Student: The target is 3-deoxy-manno-octulosonate-8-phosphatase, and the binder is a 75-residue minibinder.
Target sequence: MVESKAKLVILDIDGVMTDGSKVYGLDGIPFAKSYCDKDFTAIKRLRGSGVHVCFLSGDDRVNAAMADNRNIDFYLARGKDKAEFIPMLSEKYDTHPGDMVYVGDDLFDLSIMCSVGHAFCPSDSCVDVKDACGFENILNCSGGKNVVMRLQEVLLERNLIDDCTMQDIEALDKSETF
Starting binder sequence: MSEALRRARDKLRRVVRAKLRLAGLDDRADEALALIDEEFERARREGGDDVDPFDVYLDAYERMKALIDEYEAER

Modelled complex:
């Protein structure tokens, strides 16, 4: 008996929207990574459905610029427990933690996954994360392999979100200037 | 117990067992899980069909975090 829709999707990036790989320069700093375009379409479908989407990541290199180009809120959790962001996110997006969705893949995601109503992980997540998610919330894809697309499909199938129209997606696509 | 409340309890049991294992406190897991079961049964008795499963979950989770801190301090 599900009465409440999901209102906020909070995405980890590395190991979720990427396979966790980074390209490093001689200075030891990452300067490139690969994202899946189908995930960006899925984000537009979520946002077009009236669902807020934001990123919460320990690494802002490449990721913050990617988010800024798409007008998606980005929060840097470097040195912080990700669960500490829940009160601020609840206030900013006017949503209760029970209506939040989080996708993560690593031990550092565990606390926030424990603090939201709907926690999901890719199939190649560490065992502790998969155990905490439970079988039904392990997405049938690896990190960097259309995880957000798969999430959107699962949320829709479970009636946790509505779908949007192609016009909604096109409007969001036009608003991107990169 | 409603299915939603049972799912919330089962989620908390998984989460707390994982946190205890990562803290090196596996030997305290049975005690902690029994407390979780008691908390959810009390919520069922006192709240009936009006209890919000996630409110019960969050309340119990805060208590379990405090309990884990206590276990760590005893070590």
């Amino acid at each position: 008996m599900v009465e409440s829709k999901a209102k906020l999707v909070i995405l980890d990036i590395d190991g979720v929207m990427t396979d966790g790989s980074k390209v490093y320069g001689l200075d030891g700093i990452p300067f490139a990574k690969s994202y899946c375009d189908k995930d960006f379409t899925a984000i537009k479908r979520l946002r077009g459905s009236g669902v807020h989407v934001c990123f919460l990541s320990g690494d802002d290199r490449v990721n913050a610029a990617m988010a800024d180009n798409r007008n998606i809120d980005f929060y840097l959790a470097r040195g912080k427990d990700k669960a500490e962001f829940i009160p601020m996110l609840s206030e900013k997006y006017d949503t209760h933690p029970g209506d939040m969705v989080y996708v993560g893949d690593d031990l550092f995601d565990l606390s926030i996954m424990c603090s939201v109503g709907h926690a999901f992980c890719p199939s190649d997540s560490c065992v502790d994360v998969k155990d905490a998610c439970g079988f039904e919330n392990i997405l049938n894809c690896s990190g960097g392999k259309n995880v957000v697309m798969r999430l959107q499909e699962v949320l829709l199938e479970r009636n946790l979100i509505d779908d949007c129209t192609m016009q909604d997606i096109e409007a969001l696509d036009k608003s991107e200037t990169f | 117990m409603s299915e939603a409340l049972r799912r919330a309890r089962d989620k908390l049991r998984r989460v707390v067992r994982a946190k205890l294992r990562l803290a090196g406190l596996d030997d305290r897991a049975d005690e902690a899980l029994a407390l979780i079961d008691e908390e959810f049964e009390r919520a069922r008795r006192e709240g009936g069909d009006d209890v919000d499963p996630f409110d019960v979950y969050l309340d119990a989770y805060e208590r379990m975090k405090a309990l884990i801190d206590e276990y760590e301090a005893e070590r």
Where do they meet?

Tutor: Binder helices 1 and 3 lie on a target surface with three characters. Target L107, L110 and C114 offer greasy helix surface, D81, E84, D128 and D131 bring negative charge, and H96, P97, G98, V116 and G117 form a loop patch. In the starting model, binder F54 covers that patch, R21 pairs with D128 and D131, and Y57 and Y61 rest on C114. The structures and the verdicts on binding are all computed, and none of it has been measured. Each round is judged against the template, the best design so far, which changes only when a variant beats it.

Student: Round one is R14Q+F54E. R14, on helix 1, hydrogen-bonds to the backbone of target D131, and F54 is on helix 3. What happens?

Tutor: The pair is predicted to weaken binding severely, so the template stays. The model doesn't settle on a reliable placement, so the new contacts can't be read. A likely factor is that E54 puts a charge where an aromatic ring had covered P97, G98, V116 and G117, though R14Q changed as well.

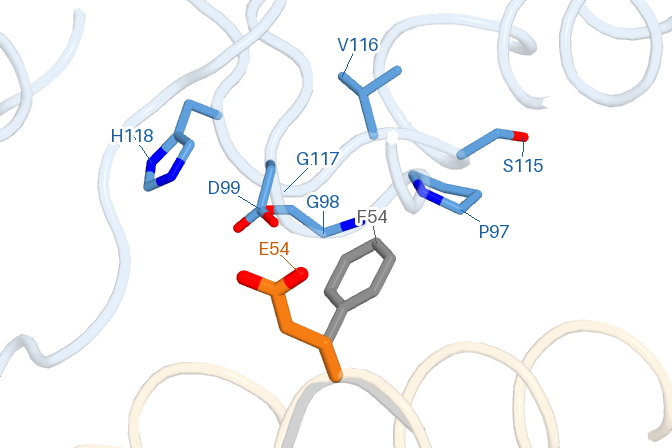
F54E, with the old side chain gray, the new one orange and target residues including P97, G98, V116 and G117 blue. Each close-up shows one of several predicted models, with close polar atoms joined by dashes; the text follows the consensus of the predictions, so the two can differ.

Student: What about R14F+A18V, both on helix 1?

Tutor: It comes out far ahead in the prediction and becomes the template. F14 gives up arginine's hydrogen bond to D131 but packs on D128, D131 and A132. V18 now packs on L110 and D128, which A18 hardly reached. The binder also shifts, and D52 gains a hydrogen bond to H96. Added apolar surface probably helps, but the two substitutions can't be credited separately.

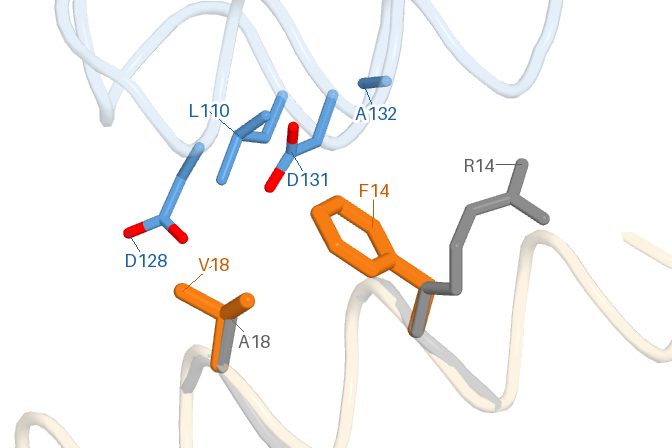
R14F and A18V beside target L110, D128, D131 and A132.

Student: Next is Y57R+K65I on helix 3. In this template Y57 hydrogen-bonds to the backbone of S111 and packs on C114 and S115, while K65 forms salt bridges with D81 and E84.

Tutor: The calculation strongly disfavors it, and the template is kept. R57 finds hydrogen bonds to the backbone of C114 and V116, yet I65 has no lasting contact with the target. Losing a positive charge beside two acids is a plausible cost, although the arginine may contribute too.

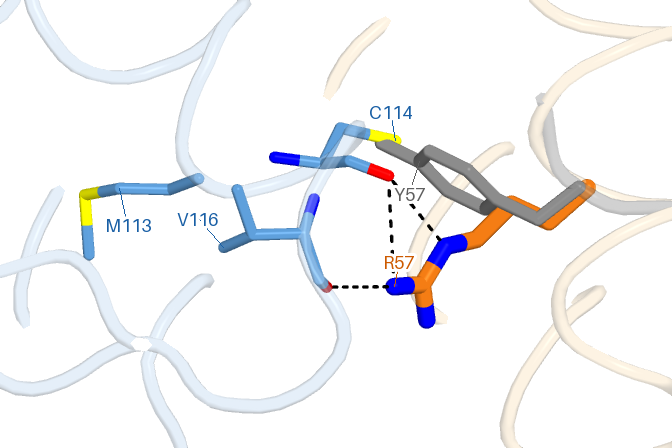
Y57R beside target M113, C114 and V116.

Student: And D52Y+Y57E? D52 is the loop residue that bonds to H96.

Tutor: Predicted to be highly damaging, so it is not carried forward. Y52 only grazes G98, and E57 has just light contact with M113 and C114. The pose moves, and Y61 loses its hydrogen bond to D81. Glutamate has no ring to replace tyrosine's packing, which may explain part of the loss.

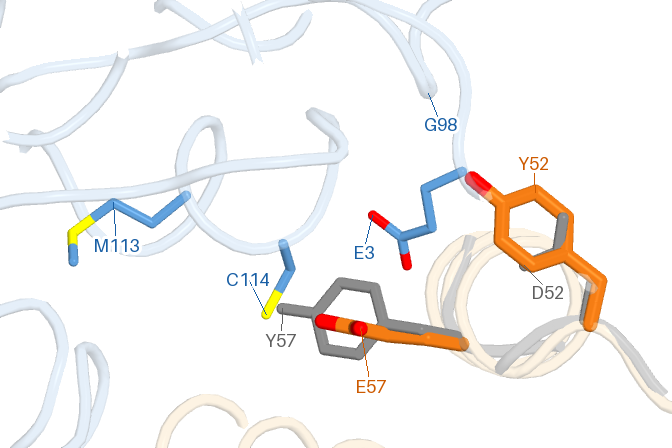
Y57E and D52Y, with target E3, G98, M113 and C114.

Student: Then K11R+F54M. K11 packs on C114 from helix 1, and F54 now spans H96 to G98 and S115 to G117.

Tutor: This one is predicted to bind much worse, and the template stands. M54 keeps H96, S115 and V116 but loses P97, G98 and G117. R11 makes only faint contacts, even though it keeps the positive charge. Methionine's lack of an aromatic ring may matter on this patch, but the round can't separate the two changes.

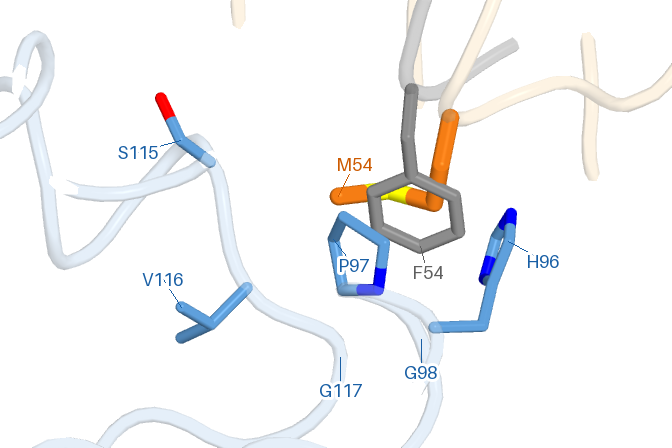
F54M over the target loop patch, from H96 to G98 and S115 to G117.

Student: How does K11I+K19Y do? K19 is also on helix 1, lightly touching D81.

Tutor: Far behind in the prediction, so it is dropped. No dependable pose emerges, which leaves no contacts to compare. Both substitutions remove a positive charge near an acidic target surface, and that is a reasonable suspicion rather than a demonstrated cause.

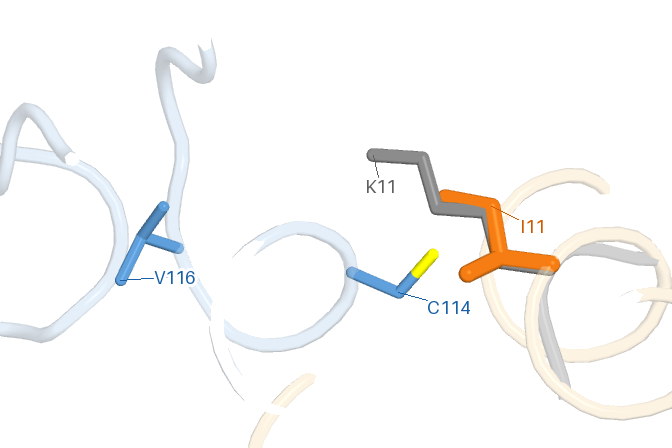
K11I near target C114 and V116.

Student: D52N+Y57F looks gentler: one charge and one hydroxyl removed.

Tutor: It is predicted to be tolerated, roughly level with the template, which therefore remains. N52 loses the hydrogen bond to H96, and F57 loses the one to the S111 backbone. F57 still packs on C114 and S115, so the ring's packing may count for more here than its hydroxyl.

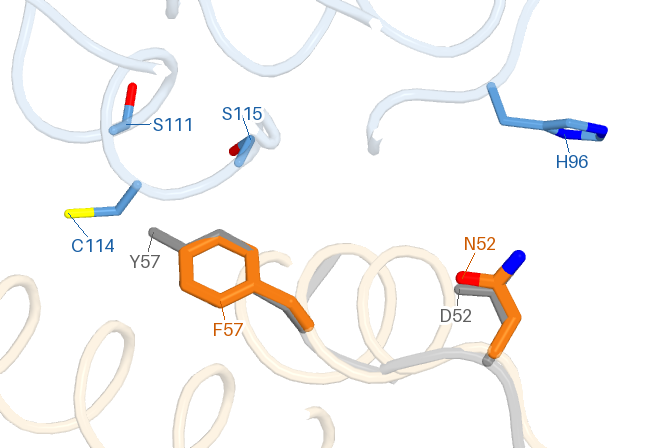
Y57F and D52N, with target H96, S111, C114 and S115.

Student: What if K11 becomes aromatic and D52 gets longer, as K11F+D52E?

Tutor: Binding is predicted to weaken greatly, and the template is unchanged. The modelled placement is again unreliable, so the contacts can't explain the result. E52 keeps the negative charge of D52, while F11 loses the positive charge of K11, but neither can be blamed alone.

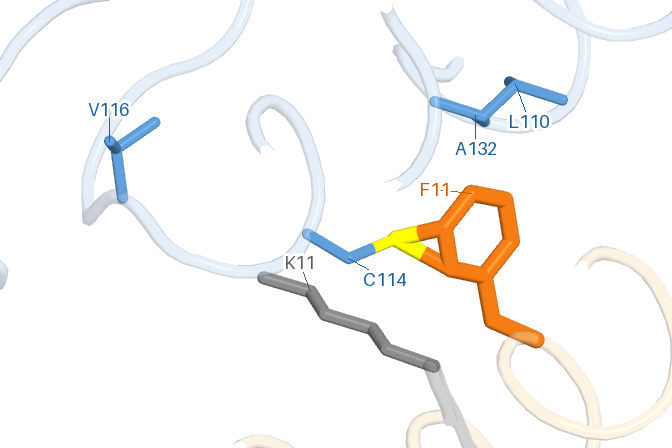
K11F near target L110, C114, V116 and A132.

Student: Now A8K+F54Y. A8, near the start of helix 1, has no steady contact with the target.

Tutor: The calculation favors this pair, which becomes the new template. K8 hydrogen-bonds to the backbone of C114 and V116, where alanine had nothing to offer. Y54 keeps every packing contact of F54. The new polar contacts at 8 are the visible gain, but the round doesn't isolate them from the tyrosine.

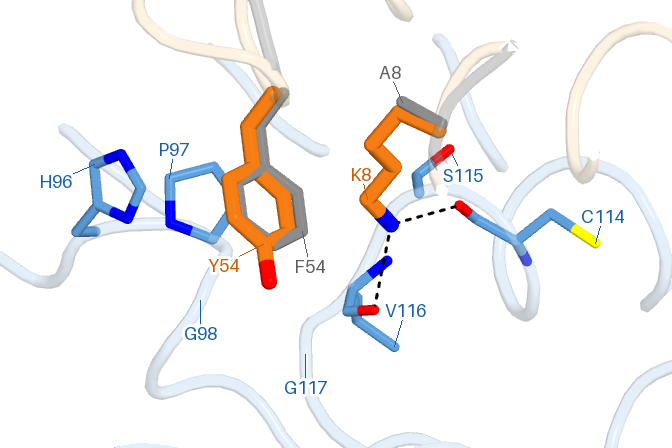
F54Y and A8K around target H96, P97, G98 and C114 to G117.

Student: On helix 1, R21K+L22Y swaps the residue paired with D128 and its neighbor, which packs on L107.

Tutor: No real change is predicted, so the template holds. K21 preserves the salt bridge with D128, and Y22 still packs on L107 while adding a hydrogen bond to D128. Keeping the charge and the packing fits a neutral result.

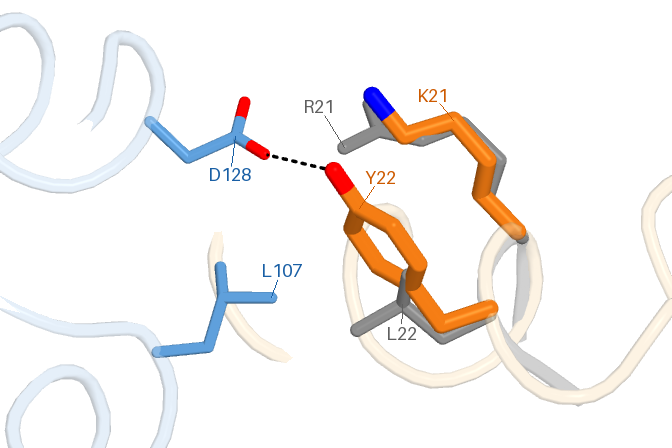
L22Y and R21K beside target L107 and D128.

Student: Y57F returns, this time with K8R.

Tutor: Together they are predicted to strengthen binding, and both are carried forward. R8 keeps the hydrogen bonds to the backbone of C114 and V116. F57 loses the S111 bond but still packs on C114 and S115. V15 trades C114 for L110, and D52 now packs on H96 too. An apolar ring seems to suit position 57, though the gain belongs to the pair.

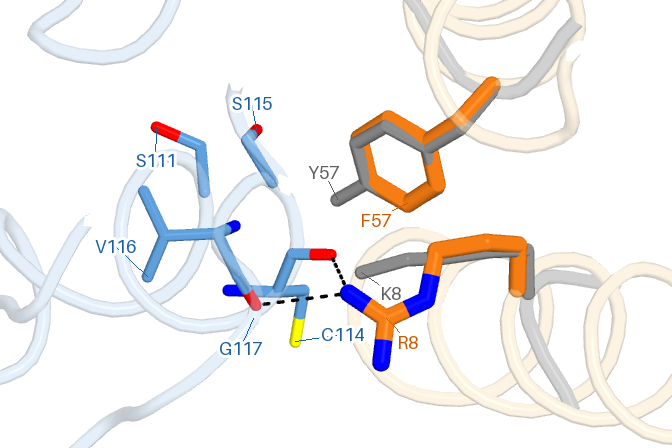
Y57F and K8R beside target S111 and C114 to G117.

Student: Can the helix 1 packing be adjusted with F14Y+V18I?

Tutor: It comes out about even, so the template stays put. Y14 hydrogen-bonds to the D128 backbone and still packs on D131 and A132. I18 keeps L110 but not D128, and L22 loses L107. Gains and losses may simply offset each other.

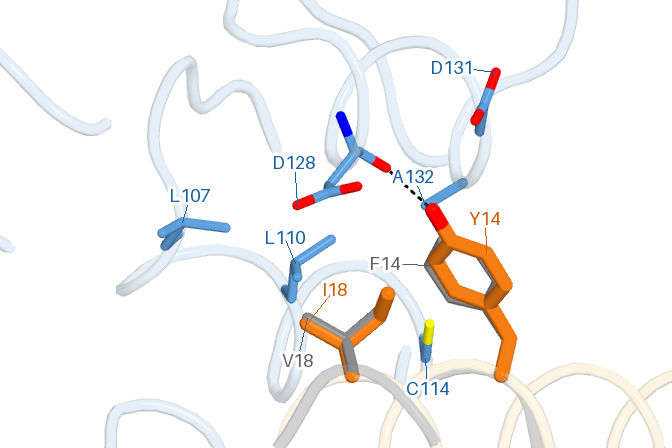
F14Y and V18I among target L107, L110, C114, D128, D131 and A132.

Student: And F14H+L58F? L58, on helix 3, packs on I86 and P87.

Tutor: Also predicted to be neutral, with no update to the template. H14 hydrogen-bonds to the D128 backbone and packs on D128 and A132. F58 keeps I86, loses P87 and picks up P97 and S115. Both positions keep a ring or apolar bulk against the target, which may be why little changes.

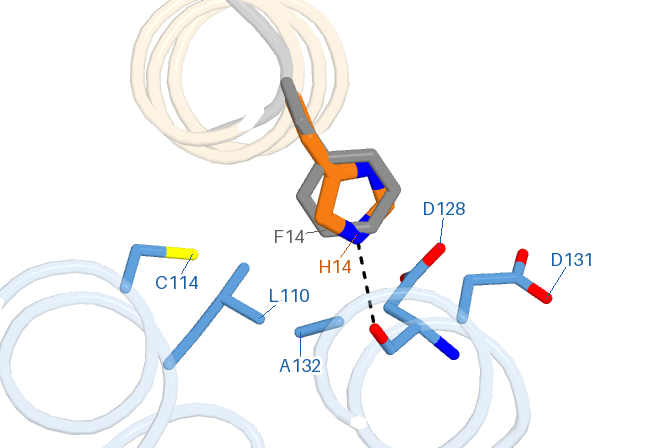
F14H beside target L110, C114, D128, D131 and A132.

Student: K11R+K65E keeps one charge and reverses the other. K11 now also hydrogen-bonds to the backbone of A132.

Tutor: The pair is predicted to be severely damaging and is rejected. There is no trustworthy pose to inspect. E65 would place a negative charge near D81 and E84, where K65 had made salt bridges, so repulsion is a natural inference. R11 remains a possible contributor.

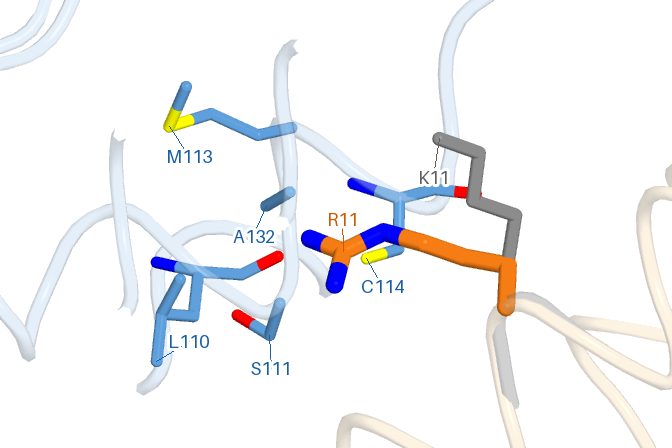
K11R near target L110, S111, M113, C114 and A132.

Student: What does F14Q+Y54L do?

Tutor: It falls far behind, and the template survives. L54 holds P97, S115 and V116 but loses H96, G98 and G117. Q14 packs on L110 and bonds to the D128 backbone. K19 gains a salt bridge with D81, yet K11 loses its bond to A132. Both substitutions remove an aromatic ring, a likely but unseparated cause.

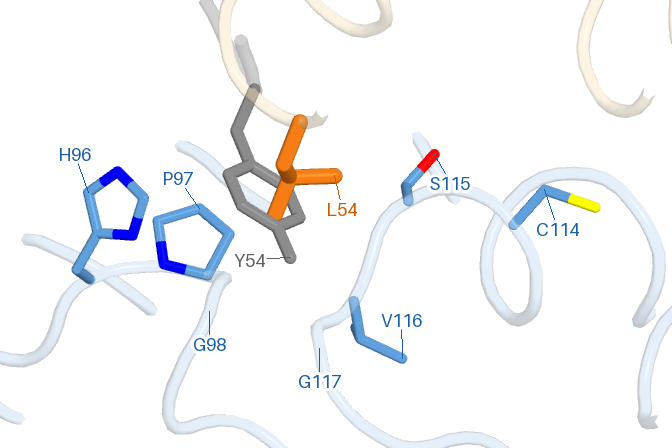
Y54L over target H96, P97, G98 and C114 to G117.

Student: Perhaps a larger ring works: K11I+Y54W?

Tutor: That is predicted to bind far worse, so it isn't adopted. W54 keeps most of the patch, missing only V116. I11 still packs on C114 but can't make lysine's hydrogen bond to A132, and R8 loses its bond to V116. The lost polar contacts may matter, but tryptophan isn't cleared of blame.

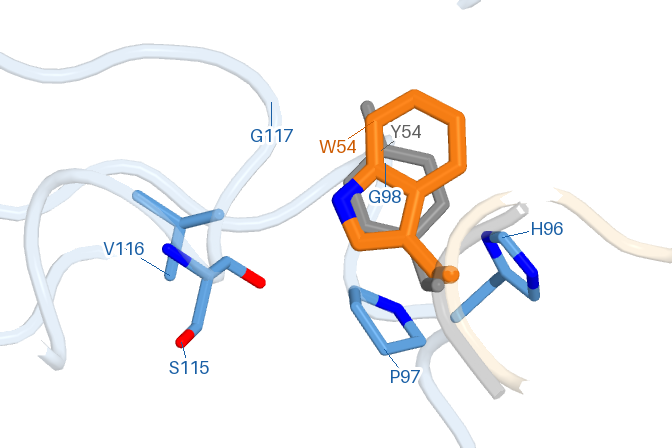
Y54W over target H96, P97, G98 and S115 to G117.

Student: And K11E+F57Y, which puts tyrosine back at 57?

Tutor: It is strongly disfavored by the calculation, and the template stays. Y57 packs on C114 and S115 just as F57 does. E11 still touches C114 but loses the bond to A132, and L58 loses I86. Reversing the charge at 11, near D128 and D131, is a plausible problem, though the pairing leaves doubt.

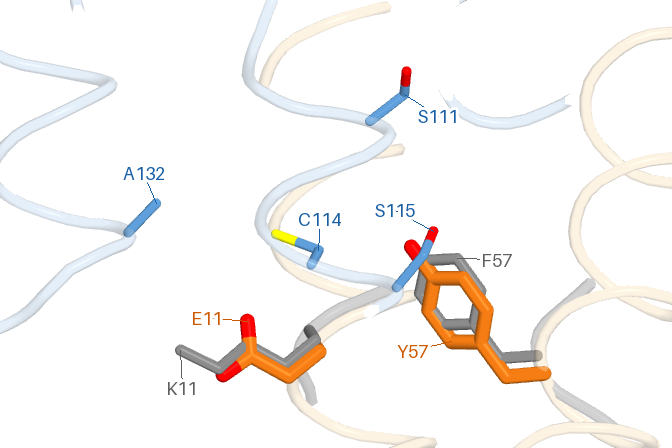
F57Y and K11E beside target S111, C114, S115 and A132.

Student: So which design leads overall?

Tutor: The template from K8R+Y57F, predicted to bind far better than the start. It carries A8R, R14F, A18V, F54Y and Y57F.
Final binder sequence: MSEALRRRRDKLRFVVRVKLRLAGLDDRADEALALIDEEFERARREGGDDVDPYDVFLDAYERMKALIDEYEAER

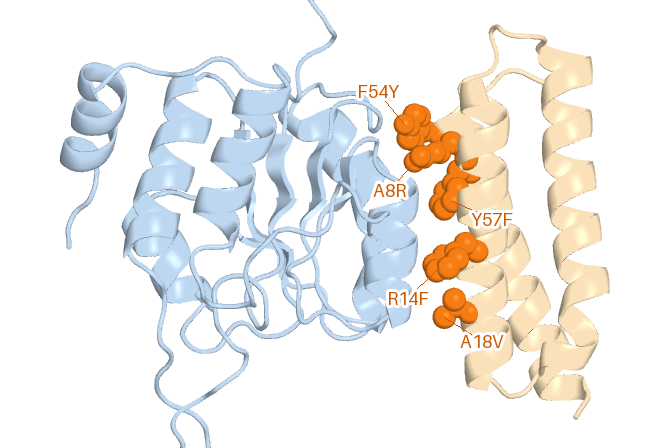
The whole complex, with the target pale blue, the binder pale orange and the changed side chains as orange spheres.

Student: What does this target want from a binder?

Tutor: On the loop patch from H96 to G98 and V116 to G117, the predictions favor an aromatic ring at 54. Phenylalanine and tyrosine both serve, while glutamate, methionine, leucine and tryptophan all appear in losing pairs. At 57, against C114 and S115, they favor a ring, with phenylalanine in the best design; arginine and glutamate fall in poor rounds.

On helix 1, position 14 suits a ring, since tyrosine and histidine hold level with phenylalanine, and 18 suits a branched apolar residue facing L110. Position 8 suits a long, positively charged side chain that reaches the backbone of C114 and V116. Keep K11: arginine, isoleucine, phenylalanine and glutamate all sit in badly losing pairs, though never tested alone.

Near the acids, keep positive charge at 21 for D128 and at 65 for D81 and E84. Avoid acidic side chains at 11, 54, 57 and 65, with the caution that every substitution here was tried in a pair.